Side-chain swaps in a nanobody against retinol binding protein 7

The target was retinol binding protein 7, a member of the intracellular lipid-binding protein family. Its sequence was: MPADLSGTWNLVSSDNFEGYMLALGIDFATRKIAKLLKPQKVIEQNGDSFTIHTNSSLRNYLVKFKVGEEFDEDNKGLDNRKCKSLVTWDNDRLTCVQKGEKKNRGWTHWIEGDELHLEMFCEGQVCKQTFQRA

The site combined a helical region near the target's amino terminus with neighbouring loops and strand residues. The binder was a nanobody, numbered here sequentially along its chain rather than by an antibody scheme. Its starting sequence was: QVQLQESGGGLVQPGGSLRLSCAASGDVLSIKVLGWYRQSPGKQRELVATIQSDGTTEHVYSVKGRFTISRENAKNAWYLQMNSLKPEDTGVYYCHALQSLSDGSWGQGTQVTVSS

Predicted complex (target, then binder):
């Protein structure tokens, strides 16, 4: 039975987002501002098909994918890199590998209790974020 | 592109006030976040305050209650009102306009000196 990540999720904590952004090449001023923002994540899940909105005043980002199907991802408004991305289930964890210029780039989303957890990784940096239902 | 010009710096005694201005020209409507930064002698440039396009403001702890960021839409201008100034507030103050996480512009800076 697949995990259900659907919902509207508000950020409640973030660890090492600046390190992750530095690995992506995001400039100093942007990193200082971006780490102060508290994005809202809206996840729509229908079977293996997902639509994920990550919205803030600096960026509104939409990604759509089907688990198991590689897709072209344009990281517009973040680092603007294009990736070949693939999302798979690893038990209850939704795991993405973002293949492109940056090594070991990707993310993992999962539920623990009433919290949505996110790890974003790029090269040697890992950002950990926790969200609560709106 | 956005061009920014700071003004309003100067020499002031401790406890005094200054109002910094940041005038913007070019693609001003694209600005999502305007920030004030400062660089003290021998230190790295640091964030002081931000204002988002929806009016939301944030101030760093060291200036909270003393500094206020604001904007005047009719003049494409942003301000930093600095009250109760302390010697540690001395530095060059810069405004920075952020259009996206990958696109931003700096002003040239204005000197603020707080000295008795």
């Amino acid at each position: 039975m697949p995990a259900d990540l659907s919902g509207t999720w508000n950020l409640v904590s973030s660890d090492n987002f600046e390190g992750y952004m530095l690995a992506l090449g995001i400039d100093f001023a942007t990193r200082k501002i971006a780490k102060l923002l508290k994005p809202q994540k809206v996840i729509e899940q229908n079977g293996d098909s997902f639509t994920i909105h990550t919205n803030s005043s600096l960026r509104n980002y939409l990604v759509k994918f089907k688990v198991g199907e590689e897709f072209d991802e344009d990281n517009k408004g973040l680092d603007n890199r294009k990736c070949k991305s693939l999302v798979t289930w690893d038990n209850d964890r939704l795991t993405c590998v973002q293949k492109g210029e940056k090594k070991n780039r990707g993310w993992t989303h999962w539920i623990e209790g009433d919290e949505l957890h996110l790890e974003m990784f790029c090269e040697g940096q890992v950002c950990k974020q926790t969200f609560q239902r709106a | 592109q956005v061009q920014l010009q700071e003004s309003g710096g100067g020499l002031v005694q401790p406890g005094g006030s200054l109002r910094l201005s940041c005038a913007a020209s070019g693609d001003v409507l694209s600005i999502k976040v305007l920030g004030w930064y400062r660089q003290s002698p021998g230190k790295q440039r640091e964030l002081v305050a931000t204002i988002q396009s929806d009016g939301t403001t944030e101030h760093v702890y060291s200036v909270k209650g003393r500094f206020t960021i604001s904007r005047e839409n009719a003049k494409n201008a942003w301000y930093l009102q600095m009250n109760s100034l302390k010697p540690e507030d001395t530095g060059v103050y810069y405004c920075h306009a952020l259009q996206s996480l990958s696109d931003g512009s700096w002003g040239q800076g204005t000197q603020v000196t707080v000295s008795s």

All structures and outcomes described here were computed, and none was checked by experiment.

In the starting model, binder Tyr37, His96 and Trp106 gathered around Ala29 on a target helix. Binder Val33 and Leu98 lay against target Ile33 and Leu58, while binder Gln52 hydrogen-bonded to target Ser57. In CDR3, Leu101 reached between the helix and the target loops carrying Leu58 and Gly77. Each mutant was built from, and compared with, the current lead, meaning the best design up to that point.

1. Our model suggested that p.Lys32Thr + p.Leu98Lys greatly hindered recognition of the target. In the starting design, binder Lys32 in CDR1 had rested on target Leu58, and binder Leu98 in CDR3 on target Thr30, Ile33 and Leu58. The mutant could not be placed reliably, so there were no new contacts to read. Burying a charged lysine in this largely nonpolar patch was a plausible cost, but either swap could have been responsible. Neither was kept.

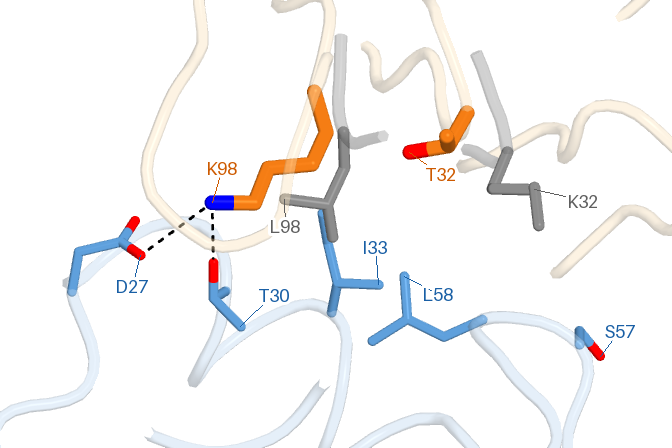
The swaps p.Lys32Thr + p.Leu98Lys, with old side chains in gray, new ones in orange, and target Asp27, Thr30, Ile33, Ser57 and Leu58 in blue. Here and below, any dashes link polar atoms that lie close in one sampled model; the text goes by what most predictions agree on, which may be fewer bonds.

2. Two changes were made to CDR3: p.Leu101Phe + p.Ser102Val. The predicted outcome for binding was an improvement. Binder Leu101 had touched target Thr30, Leu58, Arg59, Gly77 and Leu78. Phenylalanine kept those neighbours, reached target Phe17, Met21, Ile26 and Ala34, and formed a main-chain hydrogen bond with Gly77. Binder position 102 traded a hydrogen bond to target Asn80 for packing against Asp79. The larger ring probably filled a hydrophobic pocket more completely, although this mutant could not apportion credit between the swaps. Both entered the current lead.

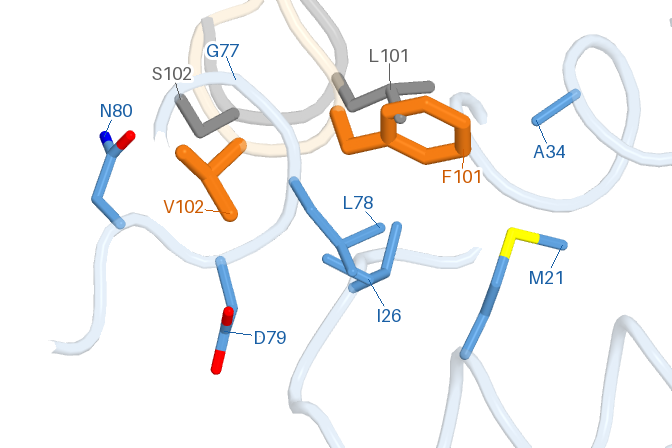
The swaps p.Leu101Phe + p.Ser102Val beside target Met21, Ile26, Ala34, Gly77, Leu78, Asp79 and Asn80.

3. Consider p.Gln52Glu, which sharply worsened predicted binding. Binder Gln52 in CDR2 had both touched and hydrogen-bonded to target Ser57. The glutamate instead formed a salt bridge with target Lys32, and the nanobody docked differently. Glutamate resembles glutamine in shape but carries a charge and lacks its hydrogen-bond donor, so it may have suited Ser57 poorly. A new salt bridge was no guarantee of a better interface, and the swap was dropped.

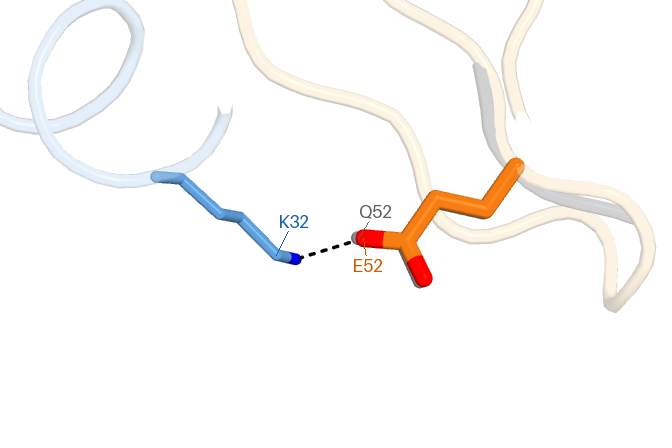
The swap p.Gln52Glu beside target Lys32, with the old binder laid onto the new pose.

4. In the p.Val33Ser + p.Ser100Glu mutant, the modelled association with the target was far weaker than in the current lead. Binder Val33 had met target Ile33 and Leu58, and binder Ser100 had lain against target Gly77. No dependable arrangement emerged afterwards. Serine might have weakened a hydrophobic contact, or glutamate might have crowded the target loop with a charged group. The pair was discarded.

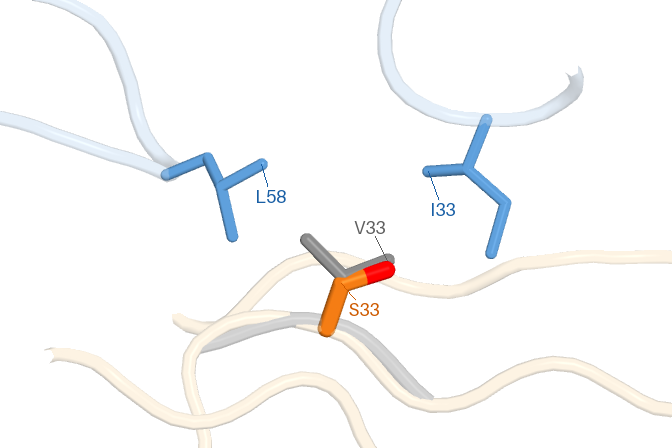
The swap p.Val33Ser near target Ile33 and Leu58, with the mutant laid onto the earlier design's pose.

5. With p.Phe101Tyr, the binder was predicted to hold the target about as well as the current lead did. Tyrosine reproduced the phenylalanine's packing and its main-chain hydrogen bond to target Gly77, while binder Gln52 picked up a contact with target Leu37. The pocket seemed to accommodate the added hydroxyl without profiting from it. Phe101 stayed.

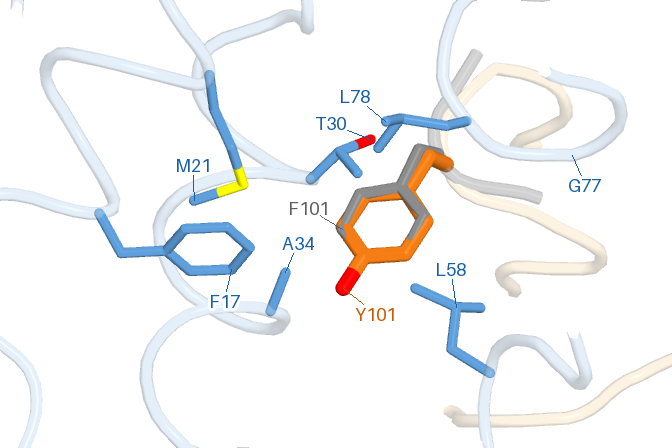
The swap p.Phe101Tyr among target Phe17, Met21, Thr30, Ala34, Leu58, Gly77 and Leu78.

6. The model indicated that p.Leu98Phe severely impaired recognition. The ring touched the same target residues as leucine had, namely Thr30, Ile33 and Leu58. Elsewhere, binder Tyr37 gained target Phe28, but binder Tyr37 and Thr50 lost target Ile33, and binder Gln52 lost its packing against target Ser57. The extra bulk probably acted as a wedge, keeping its own contacts while prying neighbours away. Leu98 was retained.

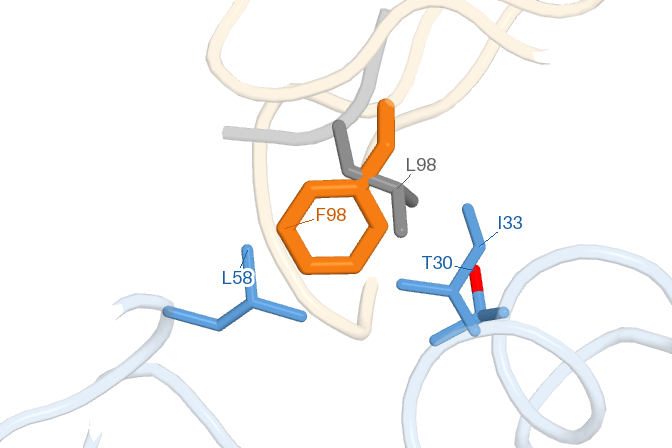
The swap p.Leu98Phe against target Thr30, Ile33 and Leu58.

7. The binder received p.Leu98Met + p.Asp103Asn, and the computed result was a steep decline in binding. Methionine preserved the contacts with target Thr30, Ile33 and Leu58, while binder position 103 had no lasting contact in either form. Binder Tyr37 even gained target Phe28, and the backbone of binder Phe101 hydrogen-bonded to target Thr30. The contacts did not explain the decline. Both swaps were left behind.

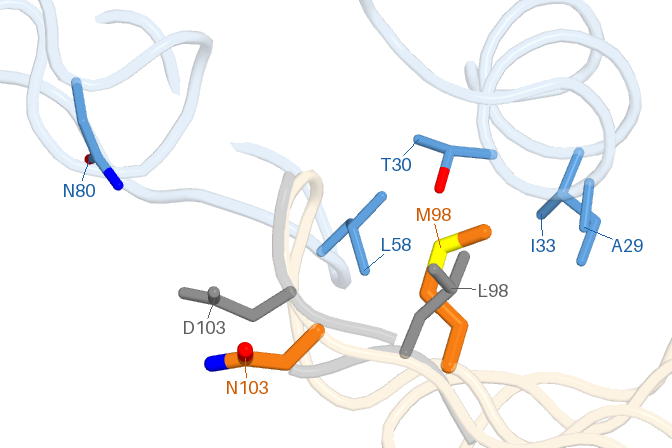
The swaps p.Leu98Met + p.Asp103Asn with target Ala29, Thr30, Ile33, Leu58 and Asn80.

8. Next came p.Gln52Asn + p.Leu98Met, which made predicted binding much worse. The model no longer settled on a trustworthy complex. Asparagine is one carbon shorter than glutamine and might have fallen short of target Ser57. Methionine at binder position 98 had now appeared in two poor mutants, but never alone, so its role remained uncertain. The current lead was unchanged.

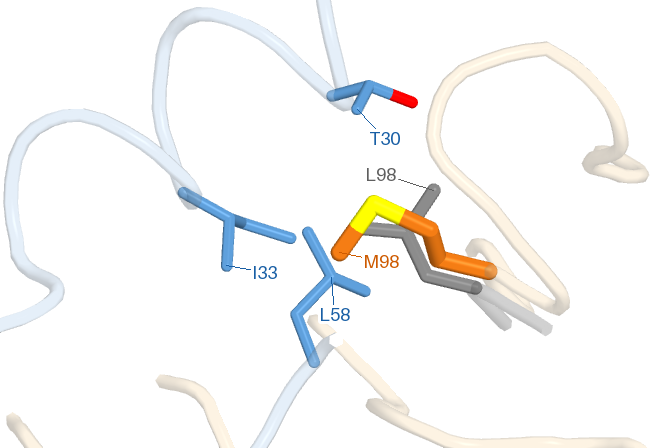
The swap p.Leu98Met beside target Thr30, Ile33 and Leu58.

9. In the p.Glu58Asp + p.Ser100Leu mutant, binding was expected to be far weaker than in the current lead. Binder Glu58 in CDR2 had only grazed target Leu36, whereas binder Ser100 had sat against target Gly77. The mutant's placement was too uncertain to interpret. As in mutant 4, a larger residue at position 100 might have crowded the target loop, although a second swap clouded both cases. Neither swap was adopted.

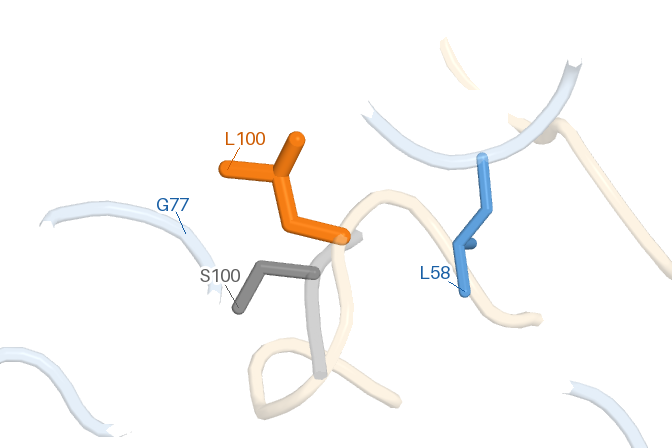
The swap p.Ser100Leu near target Leu58 and Gly77.

10. As for p.Lys32Asp + p.Phe101Tyr, this binder was predicted to bind much more loosely. It had no reliable docking geometry. Because tyrosine alone had been tolerated in mutant 5, suspicion fell on the aspartate. Binder Lys32 had leaned on target Leu58, and a short, negative side chain would plausibly be a poor substitute for lysine's long hydrocarbon stem and positive tip. The pair was set aside.

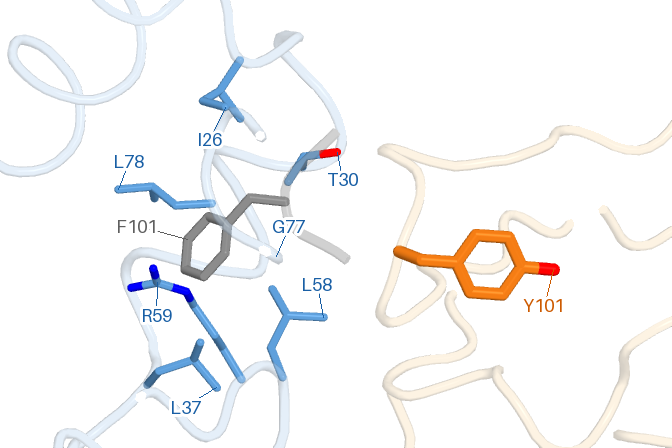
The swap p.Phe101Tyr among target Ile26, Thr30, Leu37, Leu58, Arg59, Gly77 and Leu78, with the mutant laid onto the earlier design's pose.

11. Our model suggested that p.Phe101His hindered recognition of the target. The nanobody took a different pose, in which histidine left the phenylalanine's pocket, hydrogen-bonded to the backbone of target Leu36, and met target Lys38 through packing and a main-chain hydrogen bond. Aromatic character alone appeared insufficient, perhaps because this ring is smaller and more polar than that of phenylalanine or tyrosine. Phe101 remained.

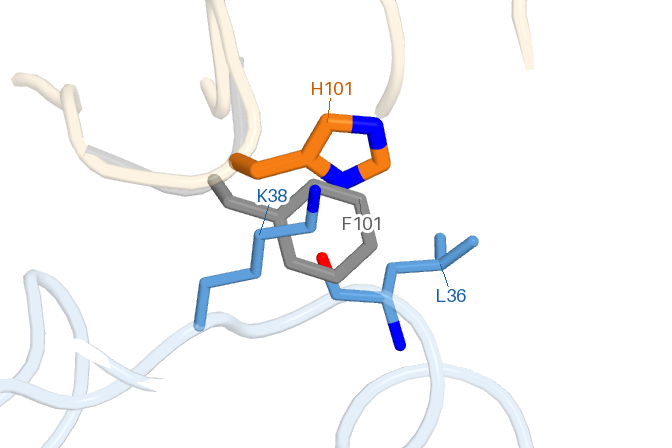
The swap p.Phe101His beside target Leu36 and Lys38, with the old binder laid onto the new pose.

12. A change was made to CDR2: p.Ser53Lys. Predicted binding stayed about the same. Binder Ser53 had just brushed target Ser57, and lysine found no consistent partner. This position probably lay at the rim of the interface, where a long, charged side chain could point into solvent. The swap was not carried forward.

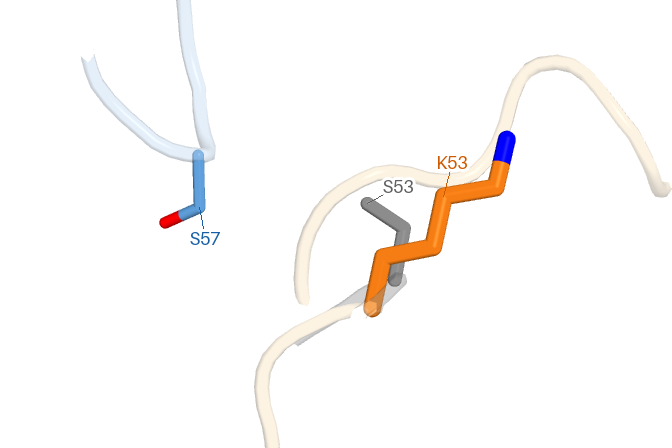
The swap p.Ser53Lys near target Ser57.

13. Consider p.Ser100Ala + p.Phe101Thr, which greatly worsened modelled binding. Binder position 100 exchanged its contact with target Gly77 for a backbone hydrogen bond to target Arg59, but threonine kept none of the ring's contacts. The pose shifted, with binder Tyr37 and Thr50 leaving target Ile33 and binder Gln52 losing its packing on target Ser57. An emptied pocket was the likeliest explanation, though the alanine was not tested separately. Both swaps were dropped.

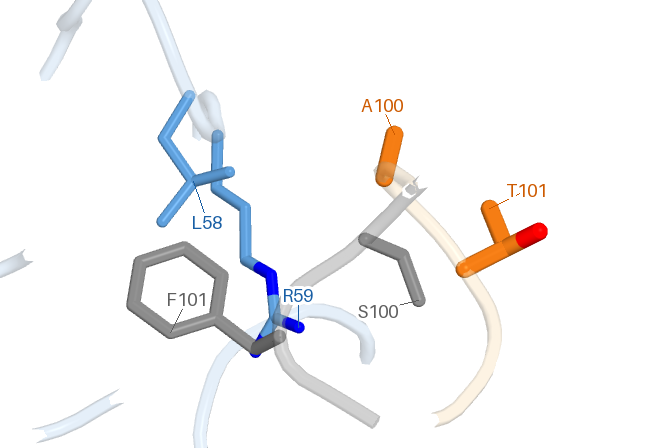
The swaps p.Ser100Ala + p.Phe101Thr near target Leu58 and Arg59, with the old binder laid onto the new pose.

14. In the p.Gln52Glu + p.Phe101Leu mutant, the computed grip on the target was far weaker than in the current lead. As in mutant 3, the nanobody docked differently and its glutamate paired with target Lys32 in place of Ser57. Binder Leu101 touched target Lys38, away from the pocket. The glutamate had caused a large loss on its own, so the leucine's share was unclear. The current lead stood.

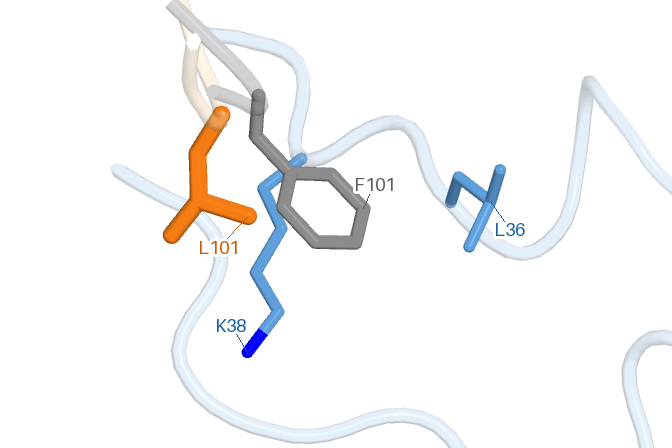
The swap p.Phe101Leu beside target Leu36 and Lys38, with the old binder laid onto the new pose.

15. With p.Glu58Lys + p.Leu98Ala, the nanobody was predicted to bind more tightly. Binder Lys58 settled against target Leu36, which glutamate had hardly reached. Binder Ala98 gave up target Thr30 and only skimmed target Ile33 and Leu58, while binder Tyr37 gained target Phe28 and lost Ile33. Lysine's long stem may have added useful packing, and alanine may have relieved crowding, consistent with mutant 6. Neither effect was isolated, and both swaps joined the current lead.

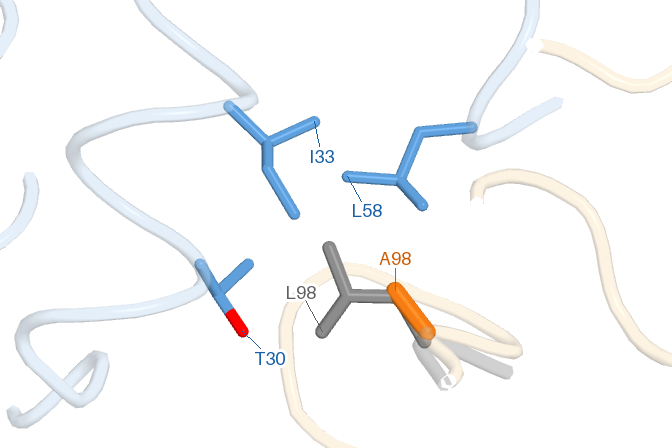
The swap p.Leu98Ala beside target Thr30, Ile33 and Leu58.

16. The model suggested that p.His96Tyr greatly enhanced recognition of the target. Binder His96 in CDR3 had simply rested on target Ala29. Tyrosine kept that contact, reached target Ile33, and hydrogen-bonded to target Asp27 and Thr30. Binder Tyr37 also recovered its contact with target Ile33. The longer side chain appeared to suit this mixed surface, offering a ring to the nonpolar residues and a hydroxyl to the polar ones at the start of the helix. The swap was kept.

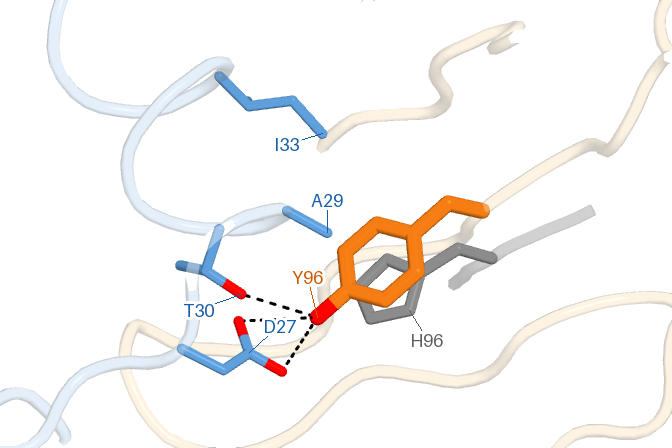
The swap p.His96Tyr with target Asp27, Ala29, Thr30 and Ile33.

The best design overall was mutant 16, which carried p.Glu58Lys + p.His96Tyr + p.Leu98Ala + p.Leu101Phe + p.Ser102Val. Its interface was modelled with confidence, and its predicted binding was far better than that of the starting nanobody. Its sequence was: QVQLQESGGGLVQPGGSLRLSCAASGDVLSIKVLGWYRQSPGKQRELVATIQSDGTTKHVYSVKGRFTISRENAKNAWYLQMNSLKPEDTGVYYCYAAQSFVDGSWGQGTQVTVSS

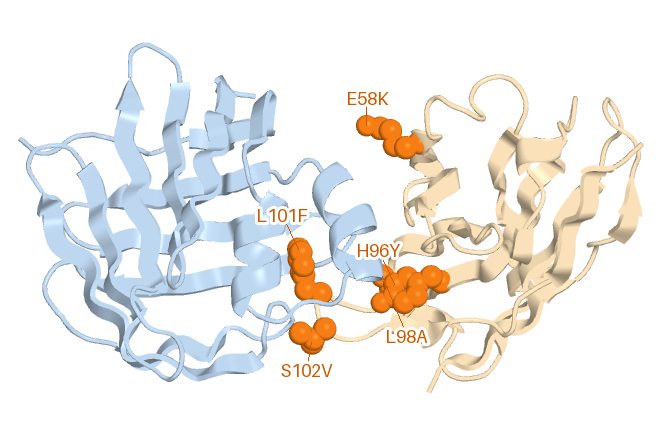
The whole final complex, with the target in pale blue, the binder in pale orange, and side chains that differ from the start as orange spheres.

Against this target, the predictions favored two aromatic anchors in CDR3. At binder position 101, phenylalanine or tyrosine filled the pocket lined by target Phe17, Met21, Ile26, Leu58 and Leu78. At binder position 96, tyrosine combined packing on the helix with hydrogen bonds to target Asp27 and Thr30. Around these anchors, the preferred binder kept a neutral Gln52 for target Ser57, Lys32 and Val33 against target Leu58, and framework Tyr37 and Trp106 over target Phe28 and Ala29. Binder Lys58, Ala98 and Val102 were favored too, though only as members of paired swaps.

The predictions argued against a smaller, more polar residue at binder position 101, a bulky ring at 98, and glutamate at 52. With less certainty, because the swaps came in pairs, they also discouraged lysine or methionine at 98, short polar replacements at 32 or 33, and large side chains at 100.